# Side-chain swaps in an antibody Fv against a fungal Greek key protein

The target is a beta/gamma crystallin 'Greek key' domain-containing protein from Physalacriaceae.

Target sequence: MYFSTKSVAAFILSTLAFAYAAPAGVYFCVDPSFQGSCAYVTAEAGTCISFAAGDSWNKAISSILPDVSTVCTFYSAVNCTGTTFQVTKEYATLVGTGFNEQASSFACS

Starting Fv, with heavy (HC) and light (LC) chains each numbered sequentially: VH: EVQLQQSGPELVKPGASVKISCKTSGYDFKGYPIYWVKQSLGKSLEWIGGNFAGIGFTTYKQFFKGKATLTVDKSSSTAYMELRSLTSEDSAVYYCARPDDDTTPYFAFWGQGTSVTVSS VL: DIVMTQSQKFMSTSVGDRVSVTCKSSQNVGNFLAWYQQKPGQSPKALIYSASNRASGVPDHFTGSGSGTDFTLTISNVQSADLAEYFCQQYFRNPLTFGGGTKLEIK

This is the structural model for those sequences.
Amino acid sequence: MYFSTKSVAAFILSTLAFAYAAPAGVYFCVDPSFQGSCAYVTAEAGTCISFAAGDSWNKAISSILPDVSTVCTFYSAVNCTGTTFQVTKEYATLVGTGFNEQASSFACS
Amino acid sequence: EVQLQQSGPELVKPGASVKISCKTSGYDFKGYPIYWVKQSLGKSLEWIGGNFAGIGFTTYKQFFKGKATLTVDKSSSTAYMELRSLTSEDSAVYYCARPDDDTTPYFAFWGQGTSVTVSS
Amino acid sequence: DIVMTQSQKFMSTSVGDRVSVTCKSSQNVGNFLAWYQQKPGQSPKALIYSASNRASGVPDHFTGSGSGTDFTLTISNVQSADLAEYFCQQYFRNPLTFGGGTKLEIK
């Protein structure tokens, strides 16, 4: 599944399959401290979301906040390939992780 | 007791390569990135890039792609930077550095520096 | 790239004085700014992070202030041990960039 390159489209939170569980999603932005363009994405667990090479989101993410109890793996290449960085908490900046502005795809569970 | 111990000074000819080591101790090497910084005489500090051994990831400032190659040896907790096709513009002190932690990325720990002198 | 400018290359002061080292970024970096001290013949040492927080073990006569594009490192009650060069650094966006440095001389 590819993230749209033409819009900062908000993904609609799908809650029907998990009415009594907290939704699994992730919030991320191009600038630190959740500034600049931002997106909130939910998907079925294990769904890979990719940023195409020409997408302004590709290798642009500087801050990440997963939902409570949600773990997201961010990948250096599309289709959830390449090197990985696992996100289990808020990062107002990714510089301390070595993964700043390096993500090309992600999957959450 | 976080320590970053760099290899000694290098005097080299133009066109050669040099490989600088940064041996770490006092922490889990795979848990933190190592960043590299250049300081030319009379000039400021310049970020080269970094390597995160735990995930095998490398990032570079665009200018240094093709000039610098960053690698690690996990078994010896050592980071390396190779500089190739050396010119006088590469003469500098090179530092390895590590952030304080994953959410506070100021460079809290520095190696002692490695002087590279390229003489024609 | 974000350019960090320290317009004062050299400053001269006396023990007990108060000095301010300034740093300006070419664009808004929020509070994603650090200050480093480099004494002659030594590697840099972190003083301030997040524009105003002292790094571990840094004396309280160093204070950082500012946000956005204009930042100041203030050294109150200057001591002879404060002879050094001071650099600002932004970590808002890759590539990370440093100011040109300000050399502080103690009379």
């Amino acid at each position: 599944m590819y993230f749209s390159t033409k819009s900062v489209a908000a993904f609609i939170l799908s809650t029907l399959a998990f009415a009594y569980a907290a939704p699994a999603g992730v919030y991320f932005c191009v600038d630190p401290s959740f500034q600049g363009s931002c997106a909130y994405v939910t998907a079925e667990a294990g769904t890979c979301i990719s940023f195409a090479a020409g997408d302004s989101w590709n290798k642009a993410i500087s801050s990440i906040l997963p939902d409570v109890s949600t773990v997201c793996t961010f990948y250096s290449a599309v289709n959830c390939t390449g090197t990985t960085f696992q996100v289990t908490k808020e990062y107002a900046t990714l510089v301390g992780t070595g993964f700043n502005e390096q993500a090309s795809s992600f999957a959450c569970s | 007791e976080v320590q970053l111990q760099q290899s000694g000074p290098e005097l080299v000819k133009p066109g050669a390569s040099v490989k600088i080591s940064c041996k770490t101790s006092g922490y889990d090497f795979k848990g933190y990135p190592i960043y590299w910084v250049k300081q030319s005489l009379g000039k400021s500090l310049e970020w080269i890039g970094g390597n995160f051994a735990g995930i095998g990831f490398t990032t570079y400032k665009q200018f240094f792609k093709g000039k610098a190659t960053l690698t690690v040896d996990k078994s010896s907790s050592t980071a390396y930077m190779e500089l190739r096709s050396l010119t006088s513009e590469d003469s500098a002190v090179y530092y390895c550095a590590r952030p304080d932690d994953d959410t506070t990325p100021y460079f809290a720990f520095w190696g002692q520096g490695t002087s590279v002198t390229v003489s024609s | 790239d974000i350019v960090m400018t320290q317009s004062q290359k050299f400053m001269s002061t006396s023990v007990g004085d108060r000095v301010s080292v300034t740093c300006k970024s070419s664009q808004n970096v929020g509070n994603f700014l650090a200050w480093y001290q480099q004494k002659p013949g030594q590697s840099p040492k972190a003083l301030i992070y997040s524009a105003s927080n002292r790094a571990s073990g840094v004396p309280d006569h160093f204070t950082g202030s500012g946000s956005g594009t204009d930042f100041t490192l203030t050294i109150s009650n200057v001591q002879s041990a404060d002879l050094a060069e001071y650099f600002c650094q932004q970590y808002f966006r890759n590539p990370l960039t440093f100011g040109g440095g300000t050399k502080l001389e103690i009379k």

Every structure here is a prediction, and every verdict on binding is computed from those models rather than measured.

## 1. HC P105V

With HC P105V, the modelled interface deteriorates sharply. In the starting design, Pro105 of CDR-H3 rests against target Thr93 and Val95, but the valine mutant cannot be placed reliably on the target. Valine is similarly small and nonpolar, so the likely loss is proline's restraint on the loop backbone.

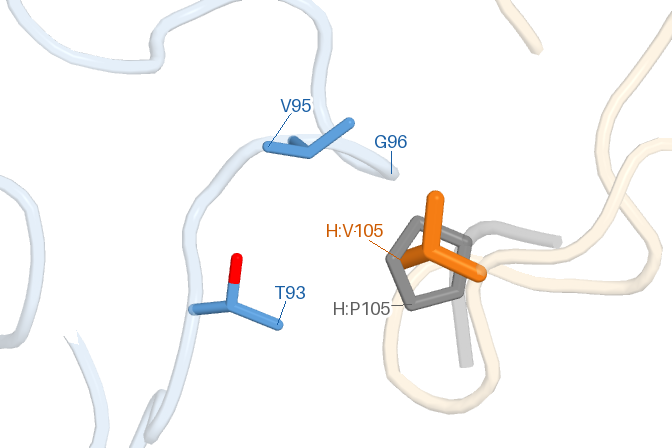
HC P105V near target Thr93, Val95 and Gly96, with the old side chain gray, the new one orange and target residues blue. In every panel, a dashed line is a polar contact in that particular model; the text counts only contacts that most of the models share.

## 2. LC F92L

LC F92L is predicted to strengthen binding. In CDR-L3, Phe92 lies against target Asp31 and Pro32. Leucine gives up Asp31, keeps Pro32 and makes a backbone hydrogen bond to target Thr93, perhaps because a smaller side chain lets the loop settle closer.

The heavy chain adjusts too. HC Pro33 leaves target Gly96, Thr97 and Gly98, while HC Phe52 and Ile55 reach Gly98 and HC Pro105 reaches Gly96. This mutant becomes the incumbent, the design to beat.

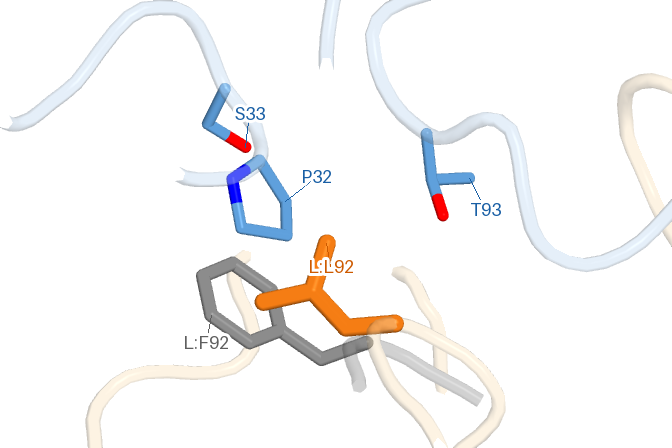
LC F92L with target Pro32, Ser33 and Thr93, the old binder laid onto the new pose.

## 3. HC F52Y

Predicted affinity is essentially unchanged by HC F52Y. Either ring at this CDR-H2 position covers target Thr97 and Gly98, and tyrosine adds a hydrogen bond to the backbone of target Val95. The bond may only repay the cost of taking the hydroxyl out of water. Phe52 stays.

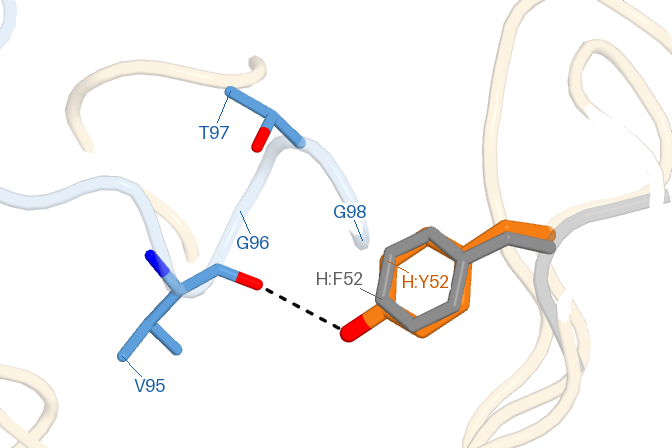
HC F52Y beside target Val95, Gly96, Thr97 and Gly98.

## 4. LC Y91M

The swap LC Y91M lowers predicted affinity. The CDR-L3 tyrosine only grazes target Thr93 and Val95, and methionine grazes just Val95, yet the pose shifts. HC Pro33 returns to target Gly96 through Gly98, and the contacts that HC Phe52, Ile55 and Pro105 gained in mutant 2 disappear. The ring may therefore help position the neighbouring loops, and it is kept.

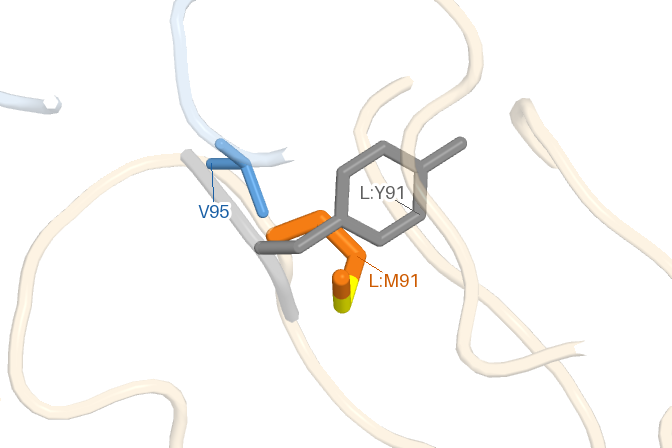
LC Y91M and target Val95, with the old binder laid onto the new pose.

## 5. HC P105V

Made on the incumbent carrying LC Leu92, HC P105V is predicted to weaken binding greatly. The proline now sits against target Gly96, and replacing it again leaves no dependable pose. The same result with a different contact partner points toward loop shape as the cause.

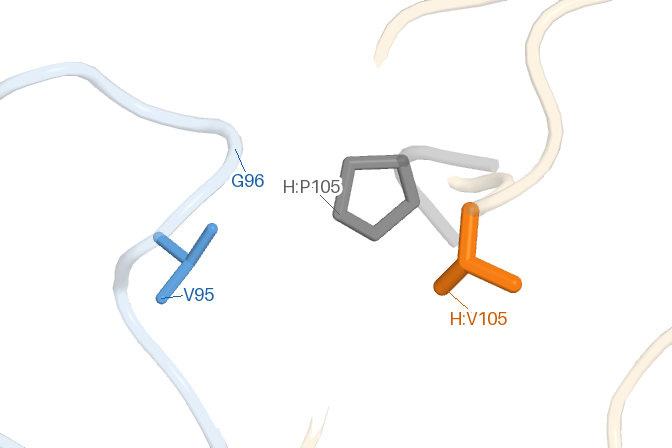
HC P105V near target Val95 and Gly96, the mutant laid onto the earlier design's pose.

## 6. HC F57R

Predicted affinity is far lower with HC F57R. Phe57 in CDR-H2 lies across target Thr83, Phe99 and Gln102, whereas the arginine mutant has no trustworthy docked arrangement. A long, charged side chain may be awkward on this uncharged patch, though there are no new contacts to check that against. The incumbent stands.

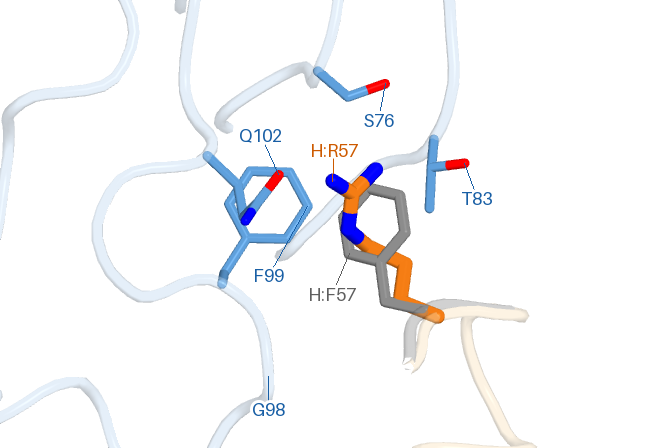
HC F57R with target Ser76, Thr83, Gly98, Phe99 and Gln102, the mutant laid onto the earlier design's pose.

## 7. HC T103D

The modelled interface improves with HC T103D. Thr103 in CDR-H3 contacts only target Tyr91. Aspartate keeps that contact, leans against target Lys89 and forms a salt bridge with it. HC Ile55 also picks up target Thr83.

HC Asp102 loses its own bridge to Lys89, so the charge pair has effectively moved along the loop. Position 103 seems the better place for it, since the aspartate there also fits snugly against the lysine. The swap joins LC F92L in the incumbent.

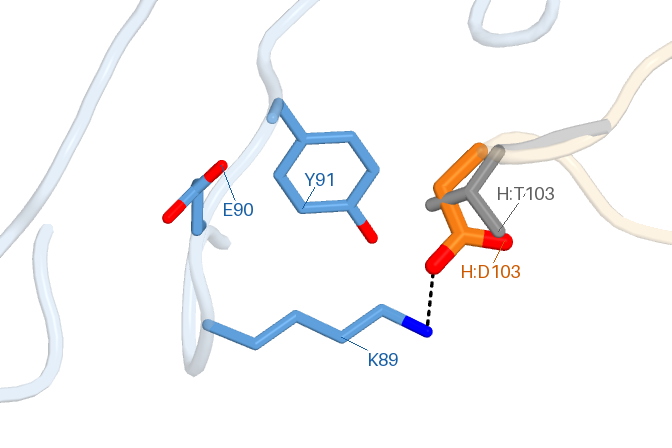
HC T103D beside target Lys89, Glu90 and Tyr91.

## 8. HC P99Q

HC P99Q makes the modelled interface deteriorate badly. Pro99, near the base of CDR-H3, has no consistent target contact in the incumbent, yet glutamine leaves the complex without a credible pose. Contacts do not explain this. The proline may brace the loop, or the larger polar side chain may not fit. Pro99 is retained.

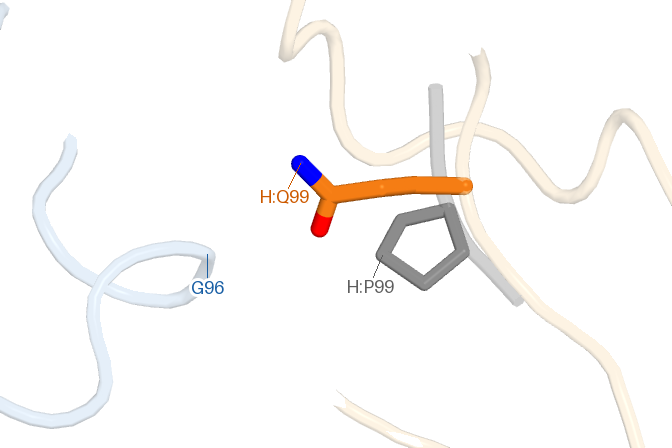
HC P99Q near target Gly96, the mutant laid onto the earlier design's pose.

## 9. HC F52Y/F57R and LC L92Y

Together, HC F52Y/F57R and LC L92Y are predicted to weaken binding. HC Tyr52 again bonds to the target Val95 backbone. HC Arg57 can be placed this time: it loses target Thr83, keeps Phe99 and Gln102, and hydrogen-bonds to Gln102 and the Gly98 backbone. LC Tyr92 keeps target Pro32 but loses the backbone bond to Thr93.

Elsewhere, HC Asp102 regains its bridge to target Lys89 and HC Pro105 meets Thr93 and Val95. HC Ile55 loses target Thr83, HC Asp103 its close fit against Lys89, and LC Arg93 its contact with Pro32. An aromatic ring at LC 92 may undo the benefit of leucine, but the swaps cannot be separated here. None is kept.

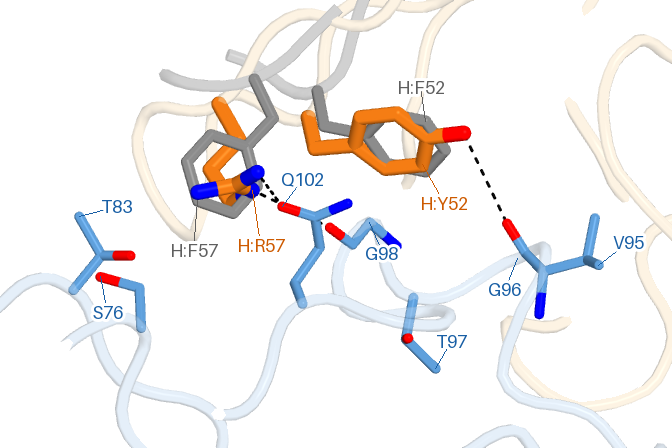
HC F57R and F52Y with target Ser76, Thr83, Val95 through Gly98, and Gln102.

## 10. HC F52Y/F57W and LC N94E

Predicted affinity is lower for HC F52Y/F57W with LC N94E. HC Tyr52 makes its usual backbone bond to target Val95. HC Trp57, despite its size, holds only target Gln102 and loses Thr83 and Phe99. In CDR-L3, Glu94 touches Val95 as asparagine did, bringing a charge next to a nonpolar side chain. Any of these could contribute, and the incumbent is unchanged.

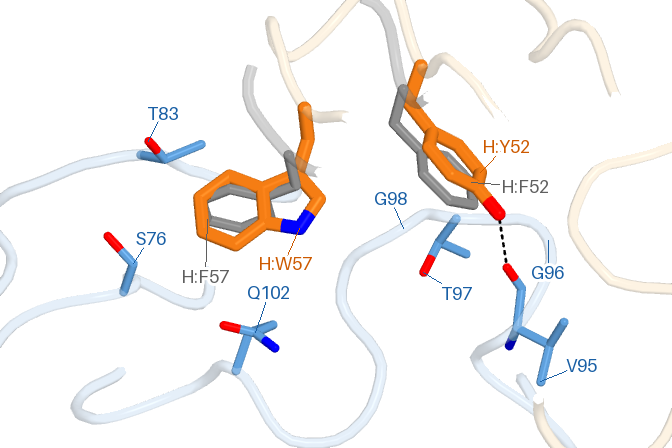
HC F52Y and F57W with target Ser76, Thr83, Val95 through Gly98, and Gln102.

## 11. HC F52Y

On the incumbent carrying HC Asp103, HC F52Y alone is predicted to weaken binding. Phenylalanine now covers target Gly96 as well as Thr97 and Gly98. Tyrosine gains the Val95 backbone bond but lets go of Gly96. In mutant 3 there was no Gly96 contact to lose, which may explain why the same swap was neutral there. Phe52 remains.

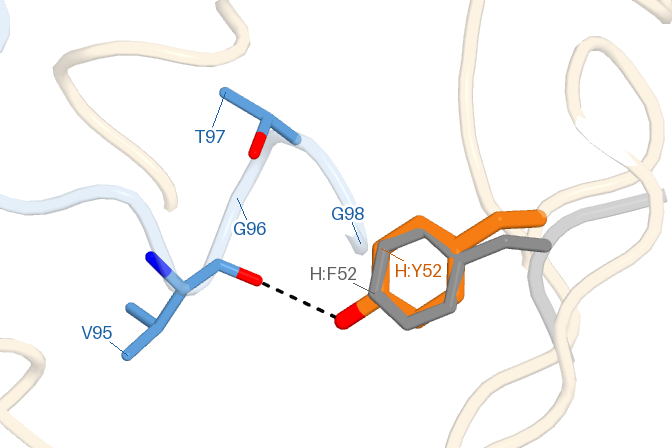
HC F52Y against target Val95, Gly96, Thr97 and Gly98.

## 12. HC Y35F/F57N and LC L92I

With HC Y35F/F57N and LC L92I, the modelled interface improves. In CDR-H1, Tyr35 only brushes target Val95 and Gly96, and phenylalanine brushes Val95 alone. HC Asn57 trades the ring's contacts with target Thr83, Phe99 and Gln102 for a hydrogen bond to the Gly98 backbone. LC Ile92 preserves leucine's Pro32 contact and Thr93 backbone bond, while HC Ile55 loses target Thr83.

A short, neutral amide is chemically well suited to an exposed backbone, and shedding an idle hydroxyl at HC 35 could also help. No swap can take the credit alone, and all three enter the incumbent.

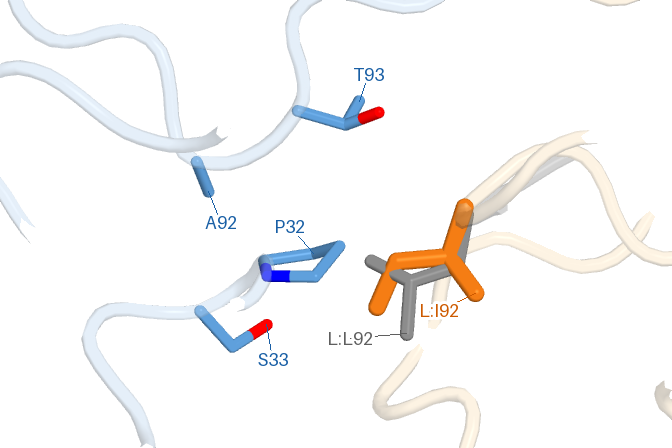
LC L92I with target Pro32, Ser33, Ala92 and Thr93.

## 13. HC P105V

In this new background, HC P105V gives much lower predicted affinity. Proline still meets target Gly96, and valine once more yields no convincing complex. The changes in the surrounding loops have evidently not relaxed the need for this proline, so it stays.

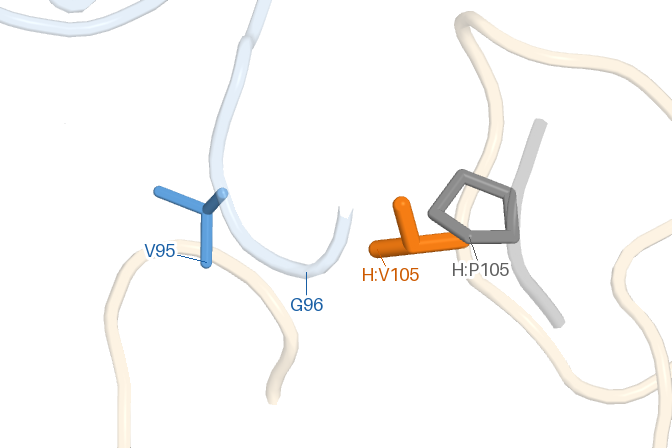
HC P105V near target Val95 and Gly96.

## 14. HC F52Y/D103T and LC Y91M

Combining HC F52Y/D103T with LC Y91M is predicted to weaken binding severely. HC Tyr52 touches only target Thr97, without its Val95 bond. HC Thr103 keeps target Tyr91 but loses Lys89 and the salt bridge. LC Met91 skims target Val95 and no longer reaches Thr93.

HC Ile55 exchanges target Gly98 for Phe85, HC Pro105 leaves Gly96, and LC Phe32 exchanges Ala92 for Pro32. LC Arg93 gains a salt bridge to target Glu101, which does not make up the difference. Each of these residues has already proved less favorable in a single-swap comparison, so their costs plausibly accumulate. The incumbent holds.

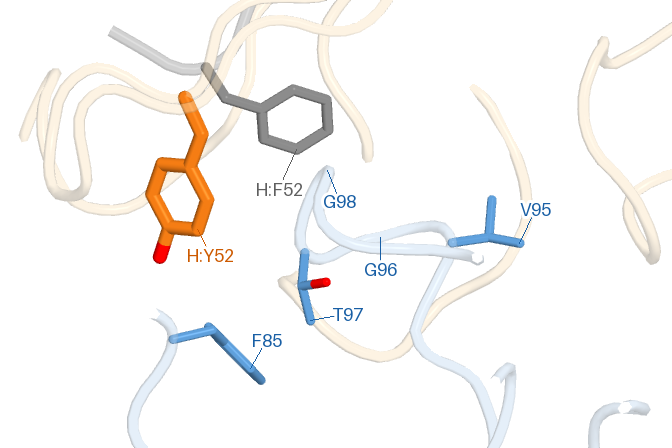
HC F52Y with target Phe85 and Val95 through Gly98.

## 15. HC D102H and LC F32Y/Y91H

The modelled interface deteriorates steeply with HC D102H and LC F32Y/Y91H. In CDR-H3, Asp102 hydrogen-bonds to target Tyr91 and lies against it and Thr97, whereas histidine makes only glancing contact with Gly96 and Thr97. LC Tyr32 in CDR-L1 keeps phenylalanine's contacts with target Ala92 and Thr93, LC His91 remains marginal, and HC Pro105 gains target Val95.

Losing the hold on target Tyr91 is the most visible damage, although LC 91 has already mattered without much contact. All three swaps are dropped.

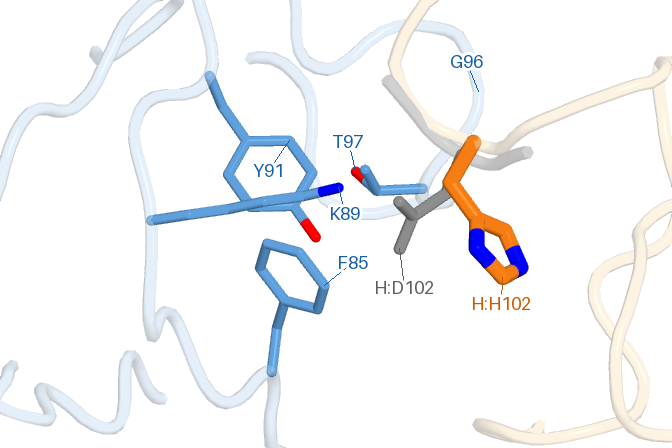
HC D102H with target Phe85, Lys89, Tyr91, Gly96 and Thr97.

## 16. HC I55F

HC I55F lowers predicted affinity. The CDR-H2 isoleucine nestles against target Gly98 and Phe99, while phenylalanine contacts Phe85 and Thr97 instead. The ring is probably too large for the original spot, and its new partners do not appear to compensate. Ile55 is kept.

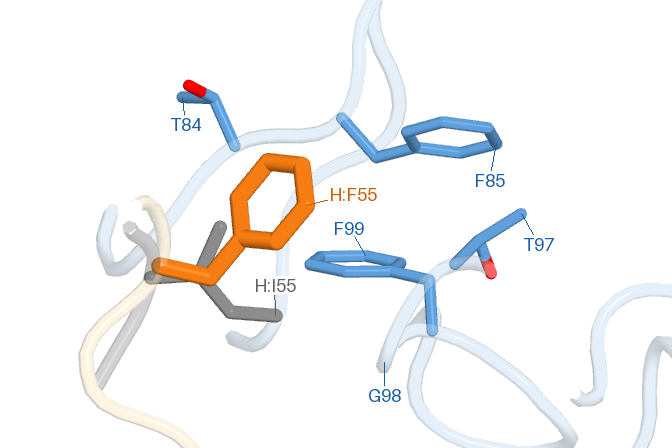
HC I55F among target Thr84, Phe85, Thr97, Gly98 and Phe99.

## 17. HC P33R/D102Y and LC I92D

Predicted affinity falls heavily with HC P33R/D102Y and LC I92D, and no reliable pose emerges. In the incumbent, Pro33 of CDR-H1 just reaches target Gly96, HC Asp102 bonds to target Tyr91, and LC Ile92 engages target Pro32 and Thr93. Arginine and tyrosine add considerable bulk, while aspartate puts a charge at a nonpolar contact near target Asp31. Any of them could be responsible, and none is carried forward.

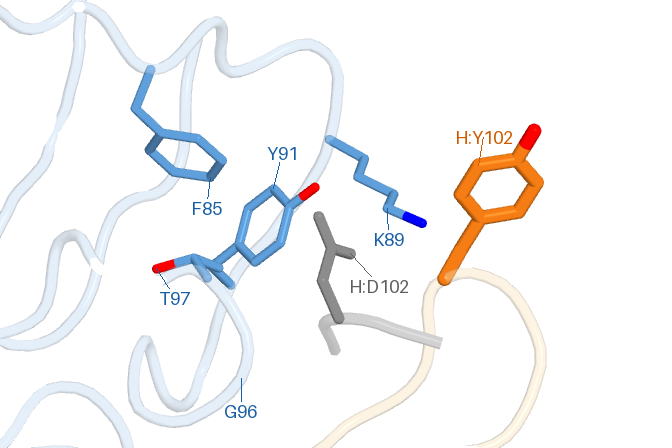
HC D102Y with target Phe85, Lys89, Tyr91, Gly96 and Thr97, the mutant laid onto the earlier design's pose.

## The resulting design

The best design is mutant 12, which differs from the start by HC Y35F/F57N/T103D and LC F92I. Its interface is modelled with confidence, and its predicted affinity is far higher than that of the starting Fv.

Final sequence: VH: EVQLQQSGPELVKPGASVKISCKTSGYDFKGYPIFWVKQSLGKSLEWIGGNFAGIGNTTYKQFFKGKATLTVDKSSSTAYMELRSLTSEDSAVYYCARPDDDDTPYFAFWGQGTSVTVSS VL: DIVMTQSQKFMSTSVGDRVSVTCKSSQNVGNFLAWYQQKPGQSPKALIYSASNRASGVPDHFTGSGSGTDFTLTISNVQSADLAEYFCQQYIRNPLTFGGGTKLEIK

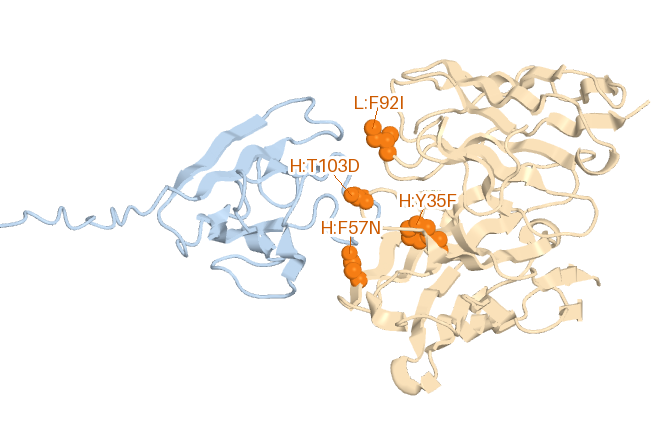
The final complex, with the target pale blue, the binder pale orange and side chains that differ from the start as orange spheres.

## What the target wants

The predictions favor close, mostly nonpolar coverage of the target loop from Val95 to Phe99, supplied by HC Phe52, Ile55 and Pro105, with LC Asn94 beside Val95. A short polar side chain at HC 57 can bond to the Gly98 backbone, though asparagine was only tested alongside other swaps.

Around target Lys89 and Tyr91, the models prefer aspartates: HC Asp103 for the salt bridge and HC Asp102 for the hydrogen bond to the tyrosine. Near target Pro32 and Thr93, they favor leucine or isoleucine at LC 92, both of which allow the backbone bond that the aromatic residues lack. LC Phe32 covers target Ala92 and Thr93, and LC Arg93 pairs with target Asp31.

The predictions argue against replacing HC Pro99, HC Pro105 or LC Tyr91, even where direct contact is sparse. They also discourage a ring at HC 55, arginine at HC 57 and tyrosine at HC 52, whose extra hydrogen bond never brings a predicted gain.